# Nanobody mutations against phosphoribosylglycinamide formyltransferase

Target, from Bacteroidota: MATPMPRNIKVHLAIFASGGGSNAQQICSYFSHHPWIDISLIVTNNPNAGVLKVADAFGIPSCVLSKEKRSDKEYMFTLLKQHHVDYIILAGYLLLIPDWLIARFHNKILNIHPSLLPKYGGKGMYGHHVHQAVYDHRDAISGMTIHVVNEEFDKGEILFQKSVAITEDMMPNDIASAVLRLEHRFYSEVIEKYITSHQ

Starting nanobody, numbered sequentially: QVQLVESGGGLVQAGGSLRLSCTASGRTSSIKVMAWFRQAPGKEREFLATVRWDGGTTYYMDSVKGRFTISRDKGKNTVYLQMDSLKPEDTAVYYCTAISYDGLRKKYWGQGTQVTVSS

This is the structural model for those sequences.
């Protein structure tokens, strides 16, 4: 694009995250001046989450939700409507998404999981637990899965998967790093492609 | 509305330094963030660095961290990009950008300034 033209934003994303937010950081940089997709809100359940520093650096409004507020259907709908949110992007969000939120954002909630689903999916399988399991089982490959969120954990439509070879000398932290590089490489592109195809 | 004008581009030898400037005019009171992007021939536009207008918080892409420094001068409505240890692969058109917020986020682009790094 040699001569960018100003456009009205047509699609607004909220990022939900619980931790340091390295995927949130990559997503924010990817979309920061996208011509018609914007990150309009960052939501966390953790007042100490590193993702709040990401929100500050990119000038994105953020909200820390107590258990009471994130369980309050009307509060959540009002918050998301105030920020014009069209899609919810999960990026290290460790809490369940309520059924009423999934219903309201039908096919508009995306998640990334650090395994080749269905392997190592389900309750308790997040973060280092996944990579530890890959190591313990001596799997020759690992990877990540980007998928739509529905009422079942990690069982929504798979949008994209990418694998990486695991060598004998890789420890769990090495596996985690290799998978994270795939996540940073592909998540934003898959988000953009999905949104574009559903416009 | 906000208008952005970049300056300071030019030809520089590898290993050299260059300082880009971008001055904002118009409704500048609503600006929250300013940033730099670049686009090399035949490549996608690349985000480089951003700075908060009020607090000065910065963020850099790994590709330029340690070599590039973003800063701003509120009195001059100007954001800078100091580029050190330049490499031929830094050759690109550099764009200043701004994000304003008054209920919705709006994004503005400058016209760009050419930086050419010769070997």
């Amino acid at each position: 694009m040699a001569t960018p033209m100003p456009r009205n934003i047509k699609v607004h994303l909220a990022i939900f995250a619980s931790g340091g937010g390295s995927n949130a950081q990559q997503i924010c940089s990817y979309f920061s001046h996208h011509p018609w997709i914007d990150i309009s809100l960052i939501v966390t359940n953790n007042p100490n989450a590193g993702v709040l520093k990401v929100a500050d650096a990119f000038g994105i409004p953020s909200c820390v939700l107590s258990k009471e507020k994130r369980s309050d259907k009307e509060y959540m709908f009002t918050l998301l409507k105030q920020h014009h949110v069209d899609y919810i992007i999960l990026a290290g969000y460790l809490l369940l998404i309520p059924d009423w939120l999934i219903a309201r954002f039908h096919n508009k909630i995306l998640n990334i999981h650090p395994s080749l689903l269905p392997k190592y999916g389900g309750k308790g399988m997040y973060g280092h637990h996944v990579h530890q399991a890959v190591y313990d089982h001596r799997d020759a490959i690992s990877g990540m899965t980007i998928h739509v969120v529905n009422e079942e954990f990690d069982k929504g439509e798979i949008l994209f998967q990418k694998s990486v070879a695991i060598t004998e000398d890789m420890m769990p932290n090495d596996i985690a790093s290799a998978v994270l590089r795939l996540e940073h490489r592909f998540y934003s592109e898959v988000i953009e492609k999905y949104i574009t195809s559903h416009q | 509305q906000v208008q952005l004008v970049e300056s300071g581009g030019g030809l520089v030898q590898a290993g050299g330094s260059l300082r880009l400037s971008c001055t904002a005019s118009g409704r500048t009171s609503s600006i929250k963030v300013m940033a730099w992007f670049r686009q090399a021939p035949g490549k996608e536009r690349e985000f480089l660095a951003t700075v908060r207008w009020d607090g000065g918080t910065t963020y850099y892409m790994d590709s330029v961290k340690g070599r590039f420094t973003i800063s701003r001068d509120k009195g001059k409505n100007t954001v800078y990009l100091q580029m050190d240890s330049l490499k031929p692969e830094d050759t690109a058109v550099y764009y200043c950008t701004a994000i304003s917020y008054d209920g919705l986020r709006k994004k503005y682009w400058g016209q760009g300034t050419q930086v050419t790094v010769s070997s």

All structures and binding changes here are computational predictions, unconfirmed by measurement.

## V33L, R52K, Y59K and R105F

In the binder, V33 grazes target A57–G59, and R52 forms a salt bridge with target D56. Y59 contacts target Q25 and F58, while R105 pairs with target D38 and hydrogen-bonds to the target's G59 backbone.

The computed verdict is strongly detrimental. No reliable pose emerges, so the loss cannot be traced to one mutation. The parent sequence stays.

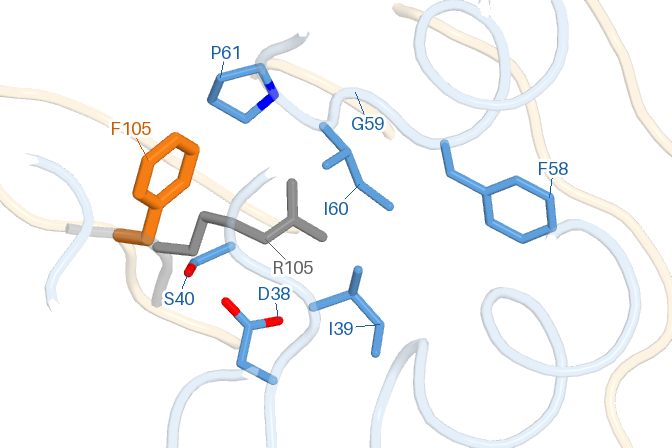
R105F overlaid on the parent pose near target D38 and G59, with the old side chain gray, the new one orange and target residues blue. Here and below, any dashes link polar atoms that lie close in one sampled model; the text follows the consensus of the predictions, so the two can differ.

## T50A, Y59T, I99L and R105K

Binder T50 rests on target A57, and I99 on target H33. Y59 and R105 hold the contacts described above.

These mutations are predicted to strongly disfavor binding and are dropped. The placement is uncertain, though trimming positions 50 and 59 may remove useful packing.

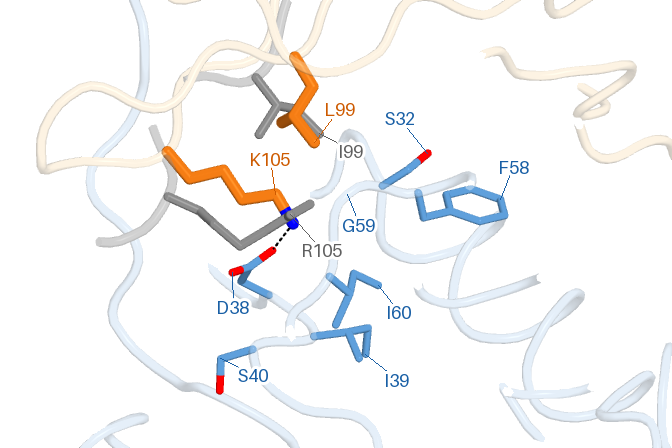
R105K and I99L near target S32, D38 and F58.

## T50L and R52H

Both mutations lie in CDR2, where T50 and R52 meet target A57 and D56, respectively.

With this pair, the complex is expected to be much less stable, so the parent sequence stands. There is no trustworthy model to show which mutation is responsible.

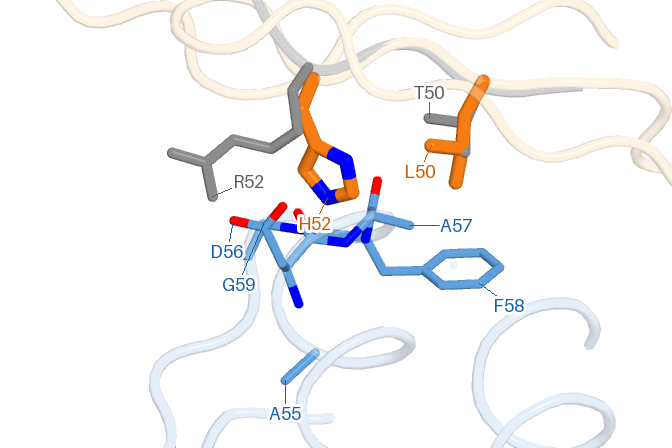
T50L and R52H overlaid on the parent pose near target D56 and A57.

## R52N

This mutation alone replaces the CDR2 arginine that lies against target D56 and pairs with its charge.

Next to the parent sequence, the mutant is predicted to bind far better, and it becomes the new parent. N52 hydrogen-bonds to both the side chain and backbone of target D56. A short, neutral amide probably fits this helix surface more closely than a long, flexible arginine.

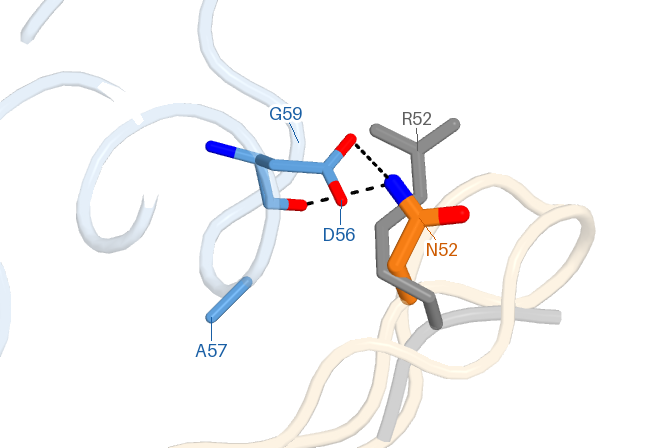
R52N beside target D56, A57 and G59.

## Y59L, S100A, R105T and Y108P

Binder Y59 lies against target Q25 and F58, R105 engages target D38 and G59, and Y108 touches target P6. S100 has no stable contact.

The computed verdict is beneficial, and all four mutations carry forward. The pose shifts, with L59 meeting target Q25, V54, A57 and F58, while A100, T105 and P108 make no lasting contacts. Binder T57 gains target K53 and the binder's Y60 backbone bonds to target Q25, although binder K107 loses several contacts. Leucine plausibly suits this largely nonpolar patch, but its contribution is not isolated.

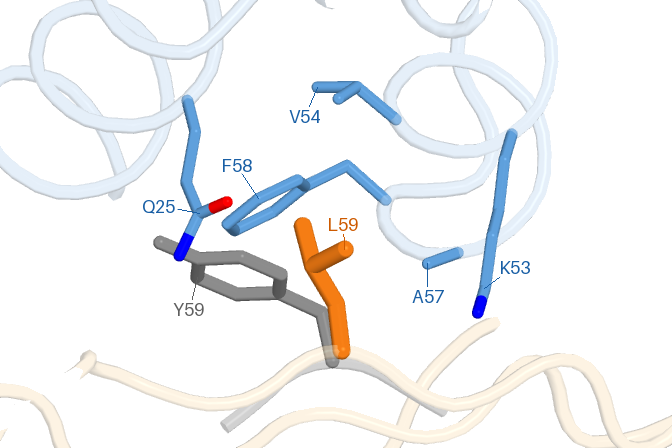
Y59L among target Q25, K53, V54, A57 and F58.

## Y101R

In CDR3, Y101 hydrogen-bonds to the backbone of target C28 and lies against target S32, I39, F58 and I60.

Y101R is predicted to disfavor binding and is not kept. Arginine finds no steady partner, and binder I99 loses target H33. This mostly hydrophobic site likely prefers a ring that can both fill it and offer a hydroxyl to the backbone.

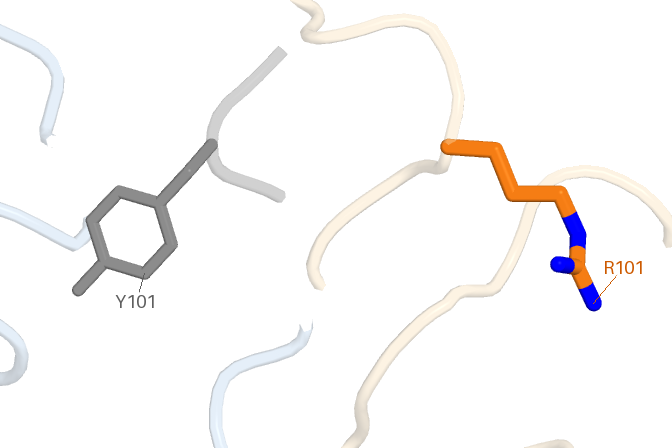
Y101R with the old binder overlaid on the new pose and no target residue close enough to draw.

## T50V and K107P

Binder T50 sits against target A57 and F58 and hydrogen-bonds to the A57 backbone. K107 bonds to the backbone of target S32 and leans on target H33.

With these mutations, the modelled complex is less stable, and the parent sequence remains. V50 keeps the packing but lacks the hydroxyl, while P107 trades the lysine's contacts for a backbone bond to target H33. Either lost hydrogen bond could contribute.

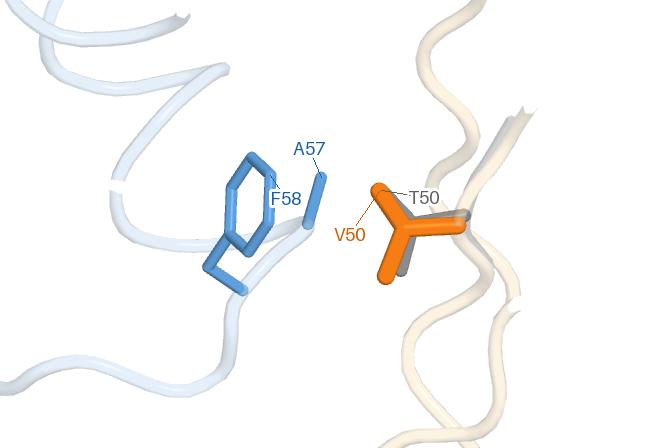
T50V beside target A57 and F58.

## N52R

This reversion replaces the binder asparagine that hydrogen-bonds to the side chain and backbone of target D56.

The mutant is predicted to bind worse than the parent sequence, so N52 stays. R52 forms a salt bridge and a backbone bond with target D56 and reaches target G59, while binder I99 loses target H33. As with R52N, a compact fit appears to matter more than pairing charges.

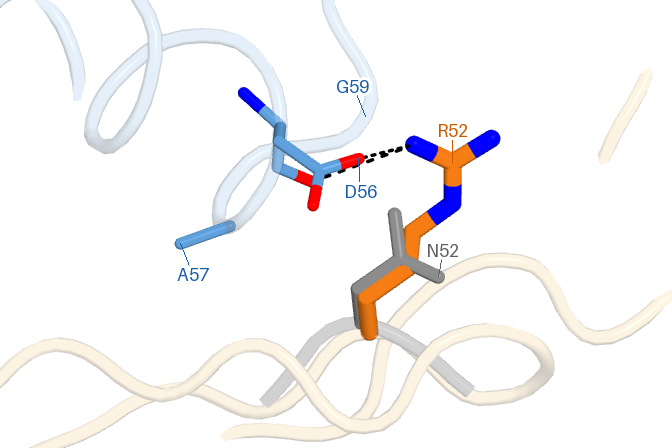
N52R beside target D56, A57 and G59.

## N52K, L59Y, T97V and Y101F

Binder N52 bonds to target D56, and L59 covers the patch around target V54. T97 and Y101 hydrogen-bond to target H33 and the target's C28 backbone, respectively.

The predicted effect is strongly detrimental, and the set is discarded. No dependable pose is found. T97V and Y101F each remove a bonding hydroxyl, a possible cost that cannot be separated from the other mutations.

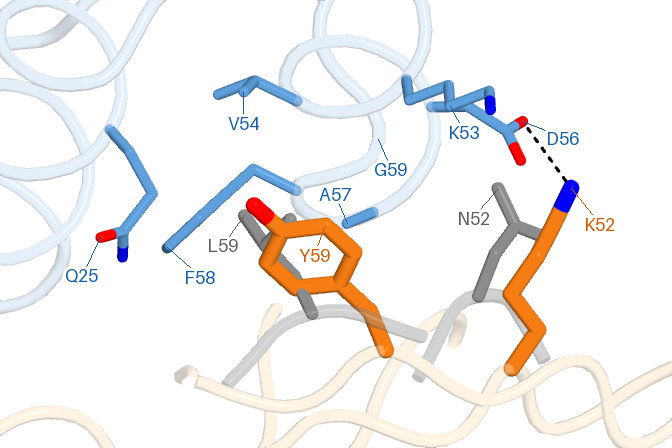
L59Y and N52K near target Q25, V54, D56 and F58.

## T50R, T57K, T97E and Y101H

Binder T50, T57 and T97 hydrogen-bond to target A57, D56 and H33, respectively, while Y101 occupies the site beside target I39.

The combination is expected to strongly disfavor binding, leaving the parent sequence in place. The binder cannot be placed with confidence. Long, charged side chains may be hard to accommodate where small threonines sit close to the target.

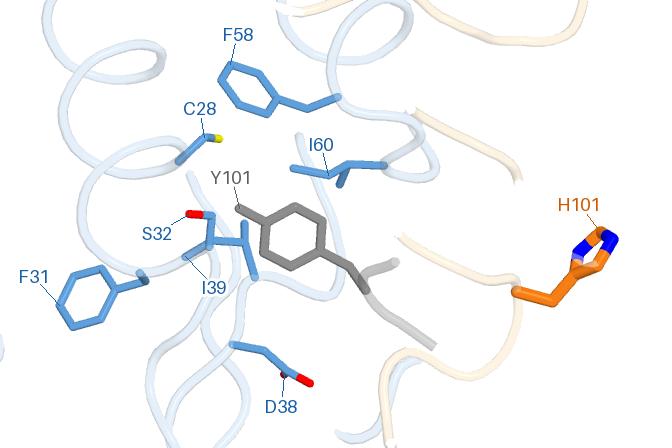
Y101H overlaid on the parent pose near target C28, I39, F58 and I60.

## T58I and A98I

Binder T58 only brushes target K53 and A57, and A98 only brushes target H33.

With both isoleucines, the complex is predicted to be more stable, and the mutant becomes the parent sequence. I58 remains peripheral, while the I98 backbone hydrogen-bonds to target H33. Binder Y101 gains packing against target C28, and I99 loses target H33. Neither new side chain clearly packs against the target, so the benefit may be indirect, perhaps through loop shape.

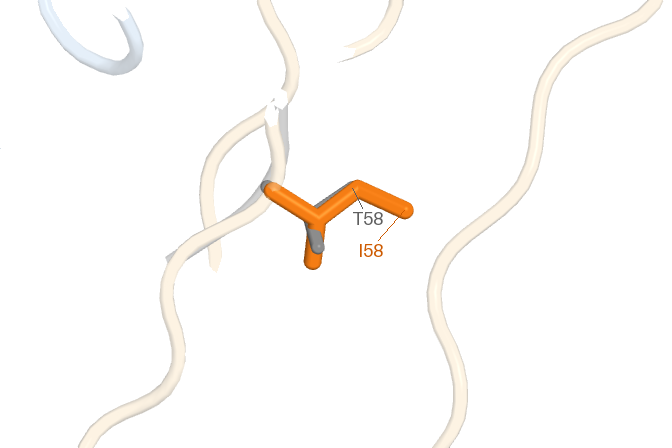
T58I, with no target residue close enough to draw.

## T97M

Binder T97, at the base of CDR3, both touches and hydrogen-bonds to target H33.

The mutant is modelled as binding worse than the parent sequence and is set aside. M97 keeps the contact without the bond. Binder I98 and Y101 also lose their bonds to target H33 and C28, despite added packing from binder F37 and M61. A small hydroxyl side chain probably helps seat the whole loop.

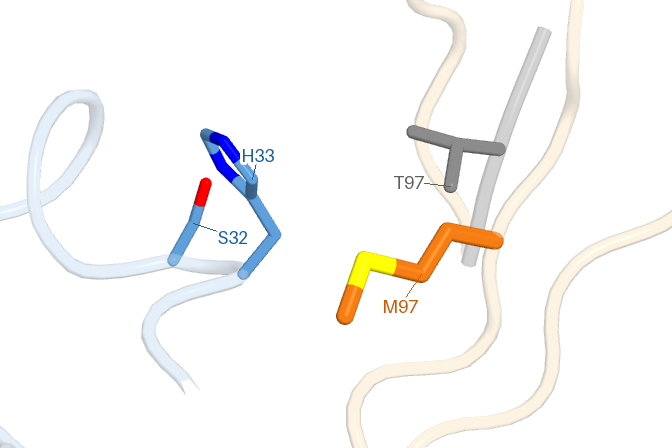
T97M beside target S32 and H33.

## L59S

Binder L59 spans target Q25, K53, V54, A57 and F58.

The computed verdict on serine is strongly detrimental, so leucine stays. No credible pose results. Serine is likely too small and polar to cover this patch.

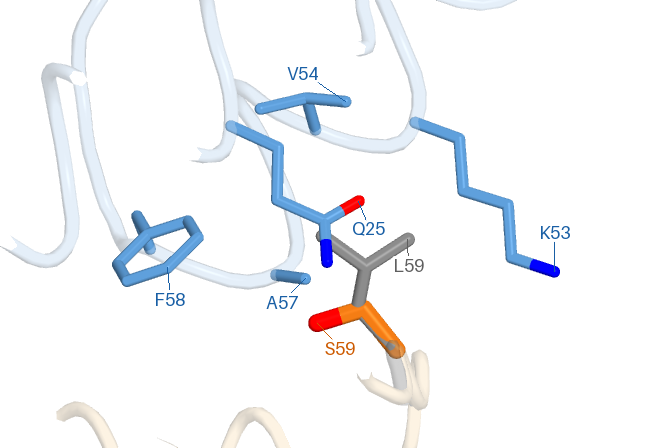
L59S overlaid on the parent pose near target Q25, V54, A57 and F58.

## T50I, L59I, T97N and Y101S

Binder T50 and T97 hydrogen-bond to target A57 and H33, respectively. L59 and Y101 cover the nonpolar patches at target V54 and I39, both also touching target F58.

These mutations are predicted to strongly disfavor binding, and none is kept. I50 and N97 retain packing but lose the hydrogen bonds, I59 misses target V54 and F58, and S101 has no stable contact. Binder N52 and K107 also lose bonds. The damage is probably shared.

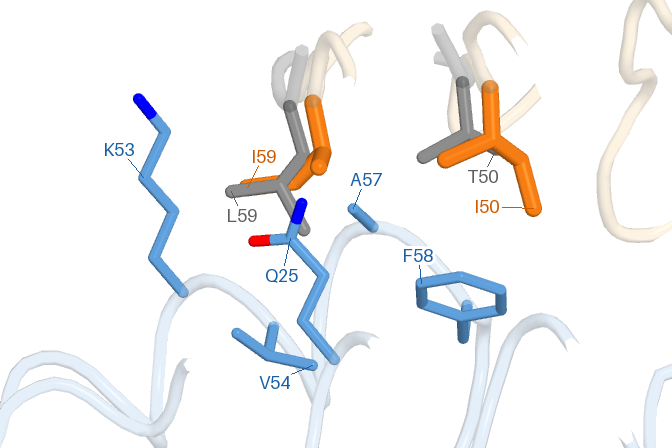
L59I and T50I near target Q25, V54, A57 and F58.

## N52H, I58Q, Y101R and G103R

Binder N52 bonds to target D56, and Y101 fills the site between target C28 and I60. I58 skims target K53 and A57, and G103 skims target K10 and D38.

The resulting complex is expected to be less stable, so the parent sequence holds. H52 loses the hydrogen bonds, Q58 stays marginal and R103 finds no lasting partner. R101 forms a salt bridge with target D38 and touches target S40 and I60, which apparently does not offset the losses.

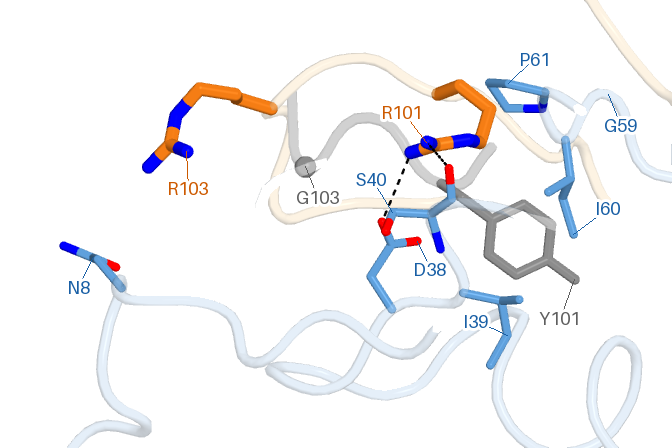
Y101R and G103R near target D38, S40 and I60.

## Final design

The best design carries R52N, T58I, Y59L, A98I, S100A, R105T and Y108P. It is predicted to bind far better than the starting nanobody, with a confidently modelled interface.

Final sequence: QVQLVESGGGLVQAGGSLRLSCTASGRTSSIKVMAWFRQAPGKEREFLATVNWDGGTILYMDSVKGRFTISRDKGKNTVYLQMDSLKPEDTAVYYCTIIAYDGLTKKPWGQGTQVTVSS

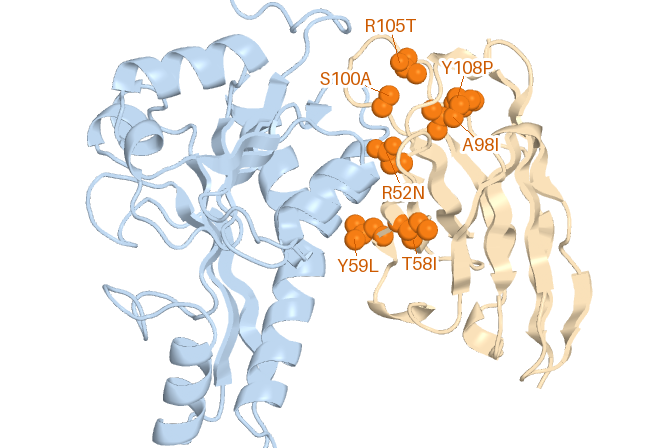
The final complex, with the target pale blue, the binder pale orange and mutated side chains as orange spheres.

## What the target wants

The predictions favor nonpolar coverage around target F58, bordered by short hydrogen-bonding side chains. In the binder, that means leucine at 59 against target V54, A57 and F58, and tyrosine at 101 against target I39, F58 and I60, with its hydroxyl available to the target's C28 backbone. Binder V33, F47 and I99 complete the packing on target F58.

Among polar contacts, they favor binder N52 opposite target D56 and binder T97 opposite target H33. Binder T50, T57 and K107 add hydrogen bonds, though they are only tested in combinations. Isoleucines at binder 58 and 98 are favored as a pair.

The predictions argue against shrinking binder L59 to a polar stub, removing the hydroxyl at 97, or placing arginine at 52 or 101. Salt bridges to target D56 and D38 appear to be poor substitutes for close packing and well-placed neutral hydrogen bonds.